# A minibinder against a UspA domain

The target is a UspA domain-containing protein from Actinomycetota, and the sequence shown may be one domain of it.

Target sequence: MSRPVRHPSALNPVIVGMRSGSDELPALERALELATQRHTHLVVVHVIPATSGFAIAVPTAAGAVALTREELADRCHLDCELALAGADLDWSFEIRAGDAATALADAAHRHRAACVVVGRHDHKTSIGRFRCTAIRLAETSDRPVLVVPLRDTRAAAFDQPHHDS

Its site comprised a strand running from Val145 to Pro149, the loop leading into it, and two helices, one bearing Arg30 to Arg38 and the other Ala134 to Glu139. The binder, 88 residues long, met this surface mainly with its first helix and first strand.

Starting binder: MSEIERRNLWLKENAMELAKELAEMAIARGEPPDVIFIYVVIEDEEEEEEEEEEEEEEEEEEEEEGGKKRYLIRISIDYLINLMTKSQ

A model of the two together, with the target as the first chain:
């Protein structure tokens, strides 16, 4: 039996869920800031949907490209390396497959995370019949969920050149 | 204290601590408040009614059966910053 974590708030890592590095930089930046403030480390969890096809459209400066699951994970990892290059913080990158809420909740439990940070593009997603990933994560997780808005980043990436310069 | 009560207490206390920490960081930066939320879901409180409401409600569709109920608590960091700065 590993350590009992009855008092997880002080030493527990911050987890951030990342599907795409460039779109979710605001979530990564917030997670880094919090982990730094708490003098802990950051765990980046990239979740590959089990039901998606072999290629996923990803926004770029020129529009969008189709990436395999492996290429998407590599790109997300590189984006994190670039974003975190100047940070004096230990961090790690994990790849998981399946439902995002389930995978992130499991990671949070196993790491005894202080919280899980996720981005949210659209707060008006199908609230009626389908709940958003952040709510599903909160329902499943035994750790708090920090929800960071991503709307401006998505618009910039899609229509690129002049939105956020 | 029951296991559920300990879990709920831990979540509520840690969410509030996290919220205050984020609010203090934003205030120290002097930046506009972020539209950031902390979500927690607590289970079936035998003696307490937990109503830390926001104007956004996102718990309308799911309730557990079998005598367990779940409540979504949303803490708005932006709103908390506003409260903390108005106390002056």
């Amino acid at each position: 039996m590993s350590r009992p974590v009855r008092h997880p708030s002080a030493l527990n890592p911050v987890i951030v869920g990342m599907r795409s590095g460039s779109d979710e930089l605001p979530a990564l930046e917030r997670a880094l800031e919090l982990a730094t403030q708490r003098h802990t480390h950051l765990v980046v969890v990239h979740v590959i949907p089990a039901t998606s096809g072999f290629a996923i459209a990803v926004p770029t400066a020129a529009g969008a490209v189709a990436l395999t699951r492996e290429e998407l994970a590599d790109r997300c990892h590189l984006d994190c390396e670039l974003a975190l290059a100047g940070a004096d913080l230990d961090w790690s990158f994990e790849i998981r497959a399946g439902d995002a809420a389930t995978a992130l909740a499991d990671a949070a439990h196993r790491h005894r995370a202080a919280c899980v940070v996720v981005g949210r593009h659209d707060h008006k997603t199908s609230i009626g019949r389908f709940r958003c990933t952040a709510i599903r994560l909160a329902e499943t997780s035994d750790r708090p969920v920090l929800v960071v808005p991503l709307r401006d980043t998505r618009a910039a990436a899609f229509d690129q050149p002049h939105h956020d310069s | 204290m029951s296991e559920i009560e300990r879990r709920n207490l831990w979540l509520k206390e840690n969410a509030m601590e996290l919220a205050k920490e984020l609010a203090e960081m934003a205030i120290a930066r002097g930046e506009p408040p972020d539209v950031i939320f902390i979500y927690v879901v607590i289970e079936d409180e035998e003696e307490e009614e937990e109503e830390e409401e926001e104007e956004e409600e996102e718990e309308e569709e799911e309730e557990e059966e079998g005598g367990k109920k779940r409540y979504l608590i949303r803490i708005s960091i932006d709103y908390l910053i506003n409260l903390m700065t108005k106390s002056q």

All structures and binding effects described here were computed, and none was measured.

## The binder's strands

The predicted effect of Tyr39Leu on target engagement was negligible relative to the starting design. Tyr39, in the binder's first strand, lay against target Ala134, Ile135 and Val147 and hydrogen-bonded to Arg120. Leucine gave up that bond but kept the nonpolar contacts and the backbone pairing with target Val145, and it reached Ala138. Hydrophobic bulk seemed to matter more than the hydroxyl. The starting design was retained.

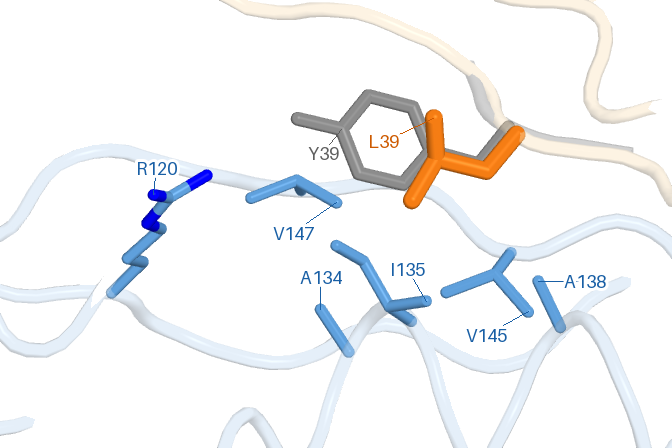
Tyr39Leu near target Arg120, Ala134, Ile135 and Val147, with the old side chain gray, the new one orange and target residues blue. Only one of the repeated predictions is pictured each time, with dashes for its possible hydrogen bonds; a bond that most other predictions lack is treated as absent in the text.

Leu72Gln gave a worse predicted binder and was discarded. Leu72, in the third strand, rested on target Ile135, whereas glutamine only grazed it. Binder Tyr39 also lost its hold on Ile135. A polar amide may have loosened this hydrophobic cluster or the binder's own fold.

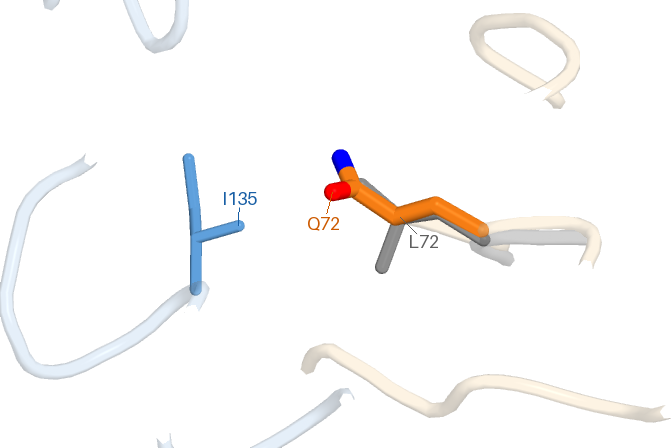
Leu72Gln beside target Ile135.

Phe37Tyr kept predicted binding steady and was not adopted. Both residues paired with target Val147 through the backbone, and the added hydroxyl found no target partner.

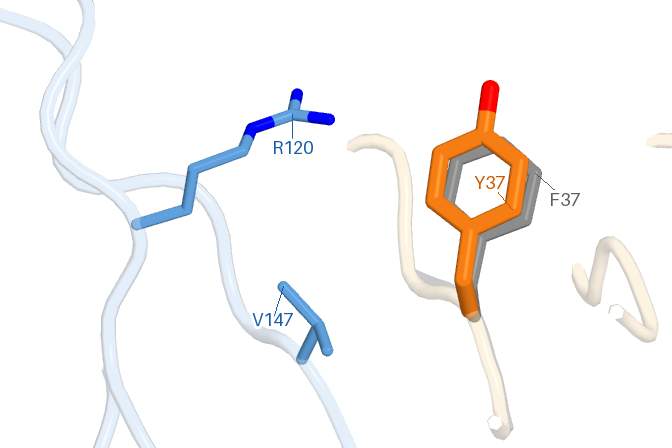
Phe37Tyr with target Arg120 and Val147.

## The first helix and the adjoining loop

Variant Trp10Gln + Ala15Met + Glu21Trp + Ile36Met behaved in the models as a severely compromised binder and was dropped. Gln10 abandoned the tryptophan's contacts with target Arg143 and Pro144. Trp21 still touched target Arg38 but could not form glutamate's salt bridge, and it no longer met Leu34. Met15 stayed peripheral, while Met36 in the loop preserved contact with target Arg30 and Leu146. The losses at positions 10 and 21 were plausible causes, though neither was isolated.

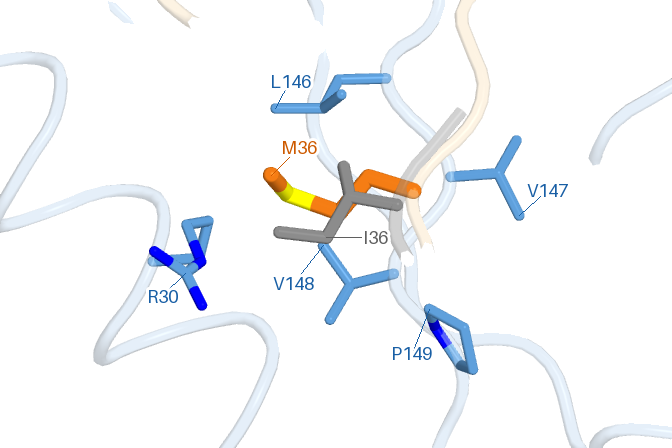
Ile36Met among target Arg30, Leu146 and Val148.

Leu18Ile + Leu22Met + Phe37Tyr + Glu62Ile improved predicted target engagement and became the best design so far. Leu22 had touched only target Leu146, but the longer, flexible methionine also spanned Arg30 and Leu34. Ile18 kept target Leu34 and Cys115 while releasing Arg38 and Pro144, and Tyr37 maintained the strand pairing. In a binder loop, Ile62 exchanged a salt bridge with target Arg131 for packing against Glu139, whose backbone also accepted a hydrogen bond from binder Arg70. Broader nonpolar coverage may explain the gain, but no single substitution could be credited.

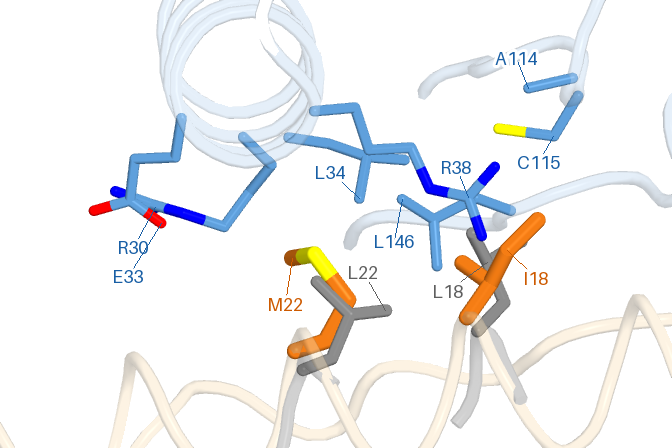
Leu18Ile and Leu22Met near target Arg30, Leu34, Cys115 and Leu146.

Arg29Lys + Asp34Gly + Arg70Thr + Arg74Val brought no appreciable change in predicted binding and was set aside. Lys29 lost the salt bridge to target Glu33 but also escaped the like charge of Arg30, perhaps an even trade. Gly34 shed contacts with target Pro149 and Arg151, Thr70 lost the bond to Glu139, and Val74 left Ile135, which arginine had only brushed. These mostly polar contacts at the rim appeared dispensable.

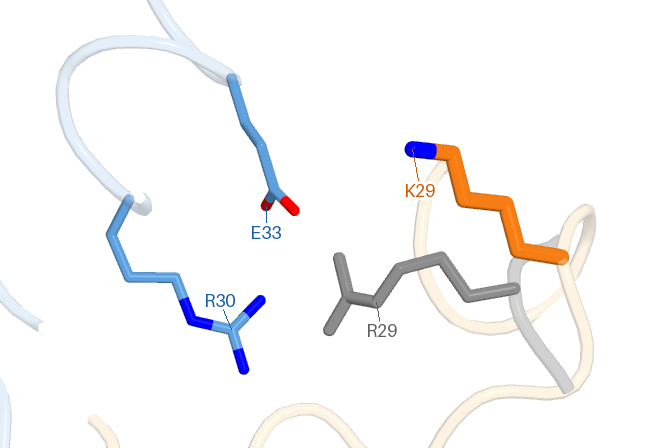
Arg29Lys facing target Arg30 and Glu33.

## Around the paired strand

Here Tyr39Leu again left predicted binding level with the best design so far, and tyrosine stayed. Leucine preserved the nonpolar contacts and added target Ala138, while binder Tyr37 gained a hydrogen bond to target Arg120. Binder Leu72 slipped off target Ile135 without a net penalty, so that contact alone probably did not explain the cost of Leu72Gln.

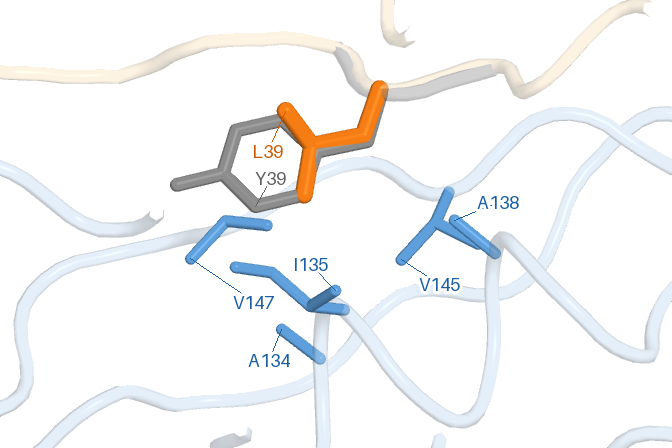
Tyr39Leu against target Ala134, Ile135, Ala138 and Val147.

Variant Asp34Ala behaved as a computed equivalent of the best design so far and was not kept. Alanine removed this loop residue's salt bridge with target Arg151 and its contact with Pro149. Exposed ion pairs compete with water, which may be why this one contributed so little.

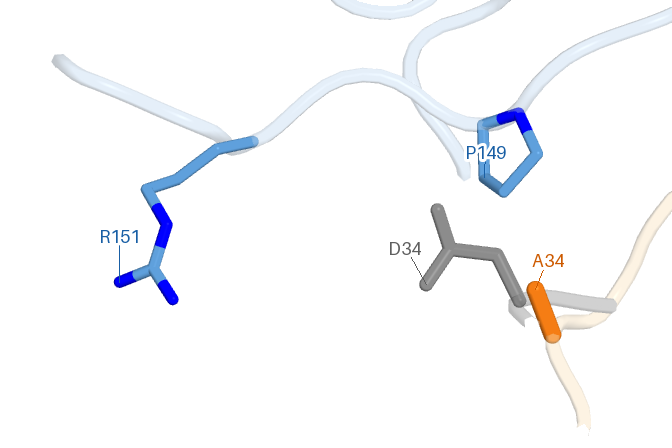
Asp34Ala near target Pro149 and Arg151.

The effect of Arg7Gln + Leu11Gln + Glu21Gly + Asp34Tyr was a large reduction in predicted engagement, and the variant was rejected. Both glutamines hydrogen-bonded to the backbone of target Asp142, replacing Arg7's bond to Ser141 and Leu11's packing on Arg143 and Pro144. Gly21 made a backbone bond to target Gln37 but lost the Arg38 salt bridge, and Tyr34 shifted to target Arg30. Binder Met22 and Met25 both withdrew from target Leu34. The new hydrogen bonds apparently could not repay the lost packing, and glycine may also have destabilized the helix.

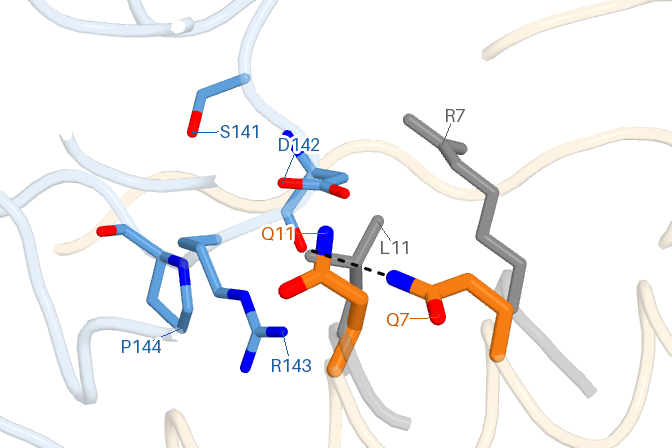
Leu11Gln and Arg7Gln along target Ser141, Asp142, Arg143 and Pro144.

Val35Gly yielded a better predicted binder and was carried forward as the best design so far. Valine and glycine alike only skimmed target Val147 and Pro149, so the position's own contacts did not explain the gain. Nearby, binder Tyr37 acquired a hydrogen bond to target Arg120 and packed against Val147. Glycine's backbone freedom may have let the strand settle, although the same Tyr37 contacts had accompanied Tyr39Leu without benefit.

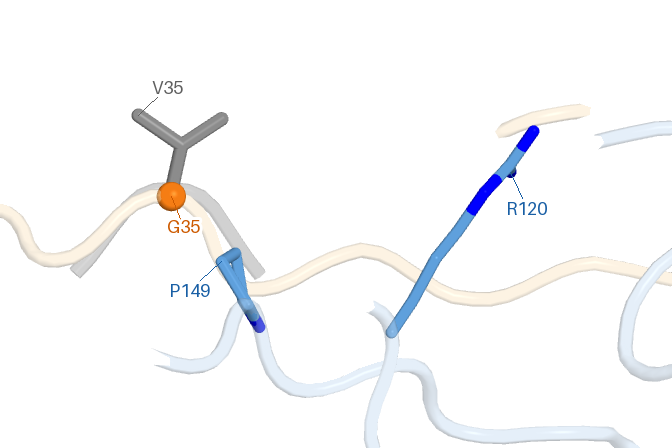
Val35Gly with target Arg120 and Pro149.

## The helix face and strand side chains

Arg7Gln + Ala15Arg + Glu17Asp + Met25Ser lowered predicted binding sharply and was discarded. The complex could not be modelled reliably, leaving the new contacts unknown. Previously, Arg7 had bonded to target Ser141, Ala15 had sat against Pro144, Glu17 had grazed Arg38, and Met25 had covered Glu33, Leu34 and Gln37. Arginine might have crowded alanine's niche, and serine was probably too small to replace methionine.

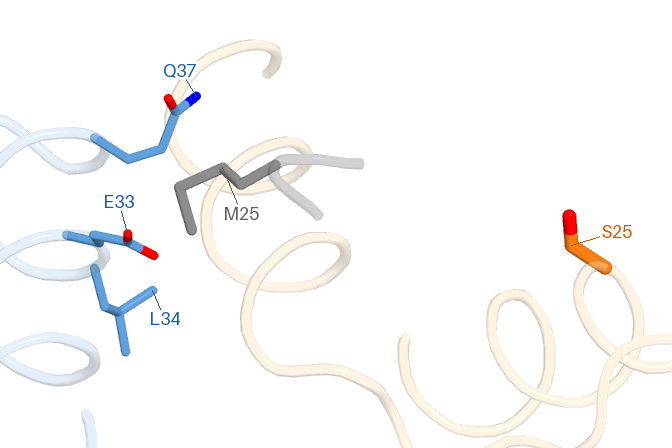
Met25Ser, superimposed on the earlier design's pose, beside target Glu33, Leu34 and Gln37.

Variant Trp10Tyr + Pro33Val + Tyr37Phe + Ile38Val was predicted to behave like the best design so far, which remained in place. Tyr10 traded packing on the target loop for a hydrogen bond to Arg143, and Val33 came faintly into contact with target Arg30. Phe37 lost the bond to target Arg120 but stayed paired with Val147, while the shorter Val38 eased away from Leu146. These conservative exchanges seemed tolerable with the backbone pairing intact.

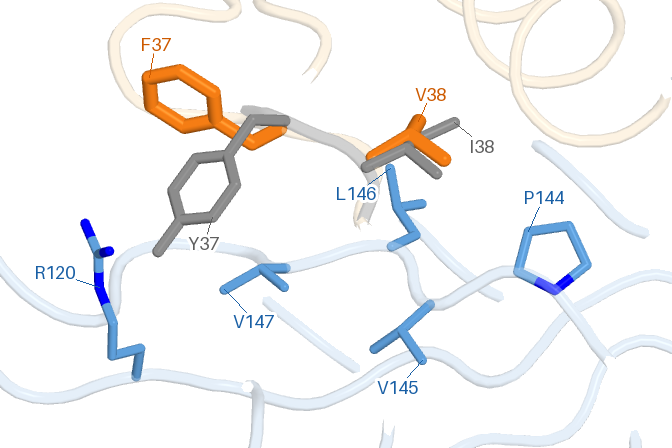
Tyr37Phe and Ile38Val near target Arg120, Leu146 and Val147.

Leu11Asn + Met25Thr + Tyr37Trp + Val40Ile reduced predicted target engagement and was not retained. Asn11 made only glancing contact with the target loop that leucine had covered. Thr25 hydrogen-bonded to target Gln37 but no longer covered Leu34, which binder Met22 also left. Trp37 kept the backbone pairing but lost the Arg120 bond, and Ile40 met target Pro144 as valine had. The polar replacements in the helix were the likelier culprits, though this remained an inference.

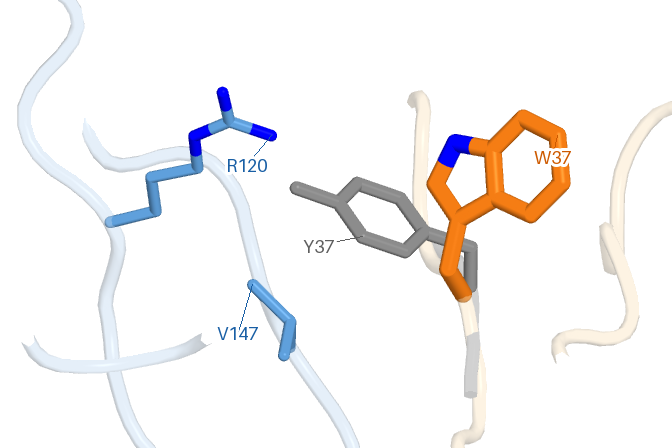
Tyr37Trp with target Arg120 and Val147.

Asn14Gln + Ile38Val + Tyr39Leu + Arg70Lys made no real difference to predicted binding and was passed over. Gln14 stayed on target Pro144 but lost the backbone bond to Ala114, and Lys70 lost that to Glu139. Val38 loosened from target Leu146, while Leu39 added Ala138. Binder Trp10 and Leu11 left target Pro144 as Ile18 moved onto it, perhaps in compensation, and binder Arg7 released target Ser141.

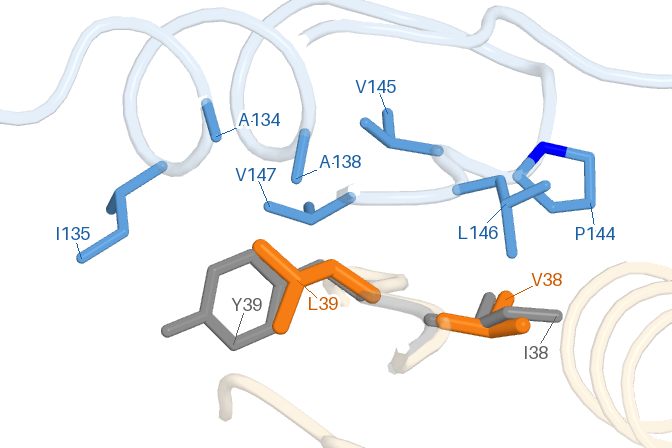
Tyr39Leu and Ile38Val near target Ile135, Ala138, Val145 and Leu146.

Tyr39Leu alone once more held predicted binding steady and was not adopted. Leucine reproduced tyrosine's packing and its pairing with target Val145, and it extended to Ala138. The patch appeared to accept either hydrophobic shape.

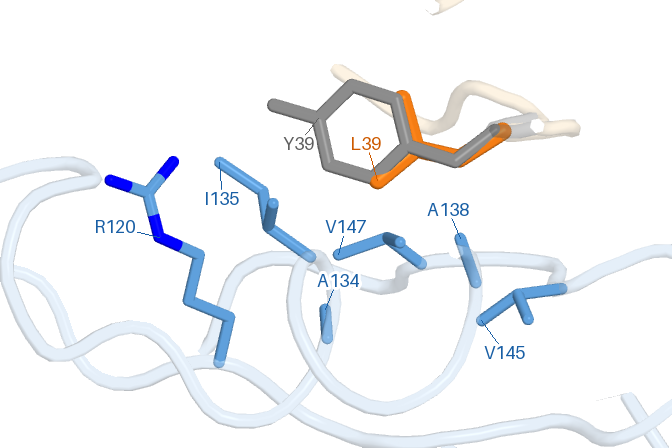
Tyr39Leu among target Ala134, Ile135, Ala138 and Val147.

## The interface as a whole

The best design overall carried Leu18Ile + Leu22Met + Val35Gly + Phe37Tyr + Glu62Ile. It was predicted to bind far better than the starting design, with a confidently modelled interface.

Final binder: MSEIERRNLWLKENAMEIAKEMAEMAIARGEPPDGIYIYVVIEDEEEEEEEEEEEEEEEEEIEEEGGKKRYLIRISIDYLINLMTKSQ

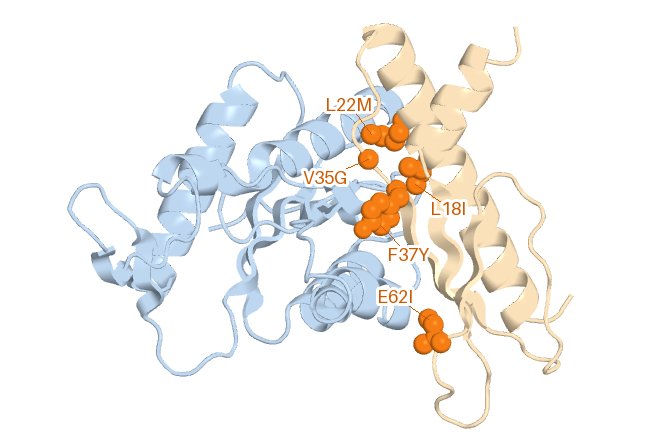
The final complex, with the target pale blue, the binder pale orange and the side chains that differ from the start shown as orange spheres.

The predictions favored a binder strand paired with target Val145 and Val147 through positions 39 and 37. Tyrosine or leucine served at 39, tyrosine or phenylalanine at 37, and glycine was preferred to valine at 35. Alongside the strand, they favored a hydrophobic helix face, with Ile18, Met22 and Met25 around target Leu34, and an aromatic residue at 10, Leu11 and a small Ala15 near the Pro144 loop. Glu21 opposite target Arg38 appeared worth keeping. These helix preferences all rested on combined substitutions.

Charges at binder positions 29, 34, 70 and 74 seemed optional. The changes to avoid were glutamine in place of Leu72 and, less certainly, small or polar residues at 11 and 25 or the loss of glutamate at 21. In these models, new hydrogen bonds seldom made up for lost hydrophobic packing.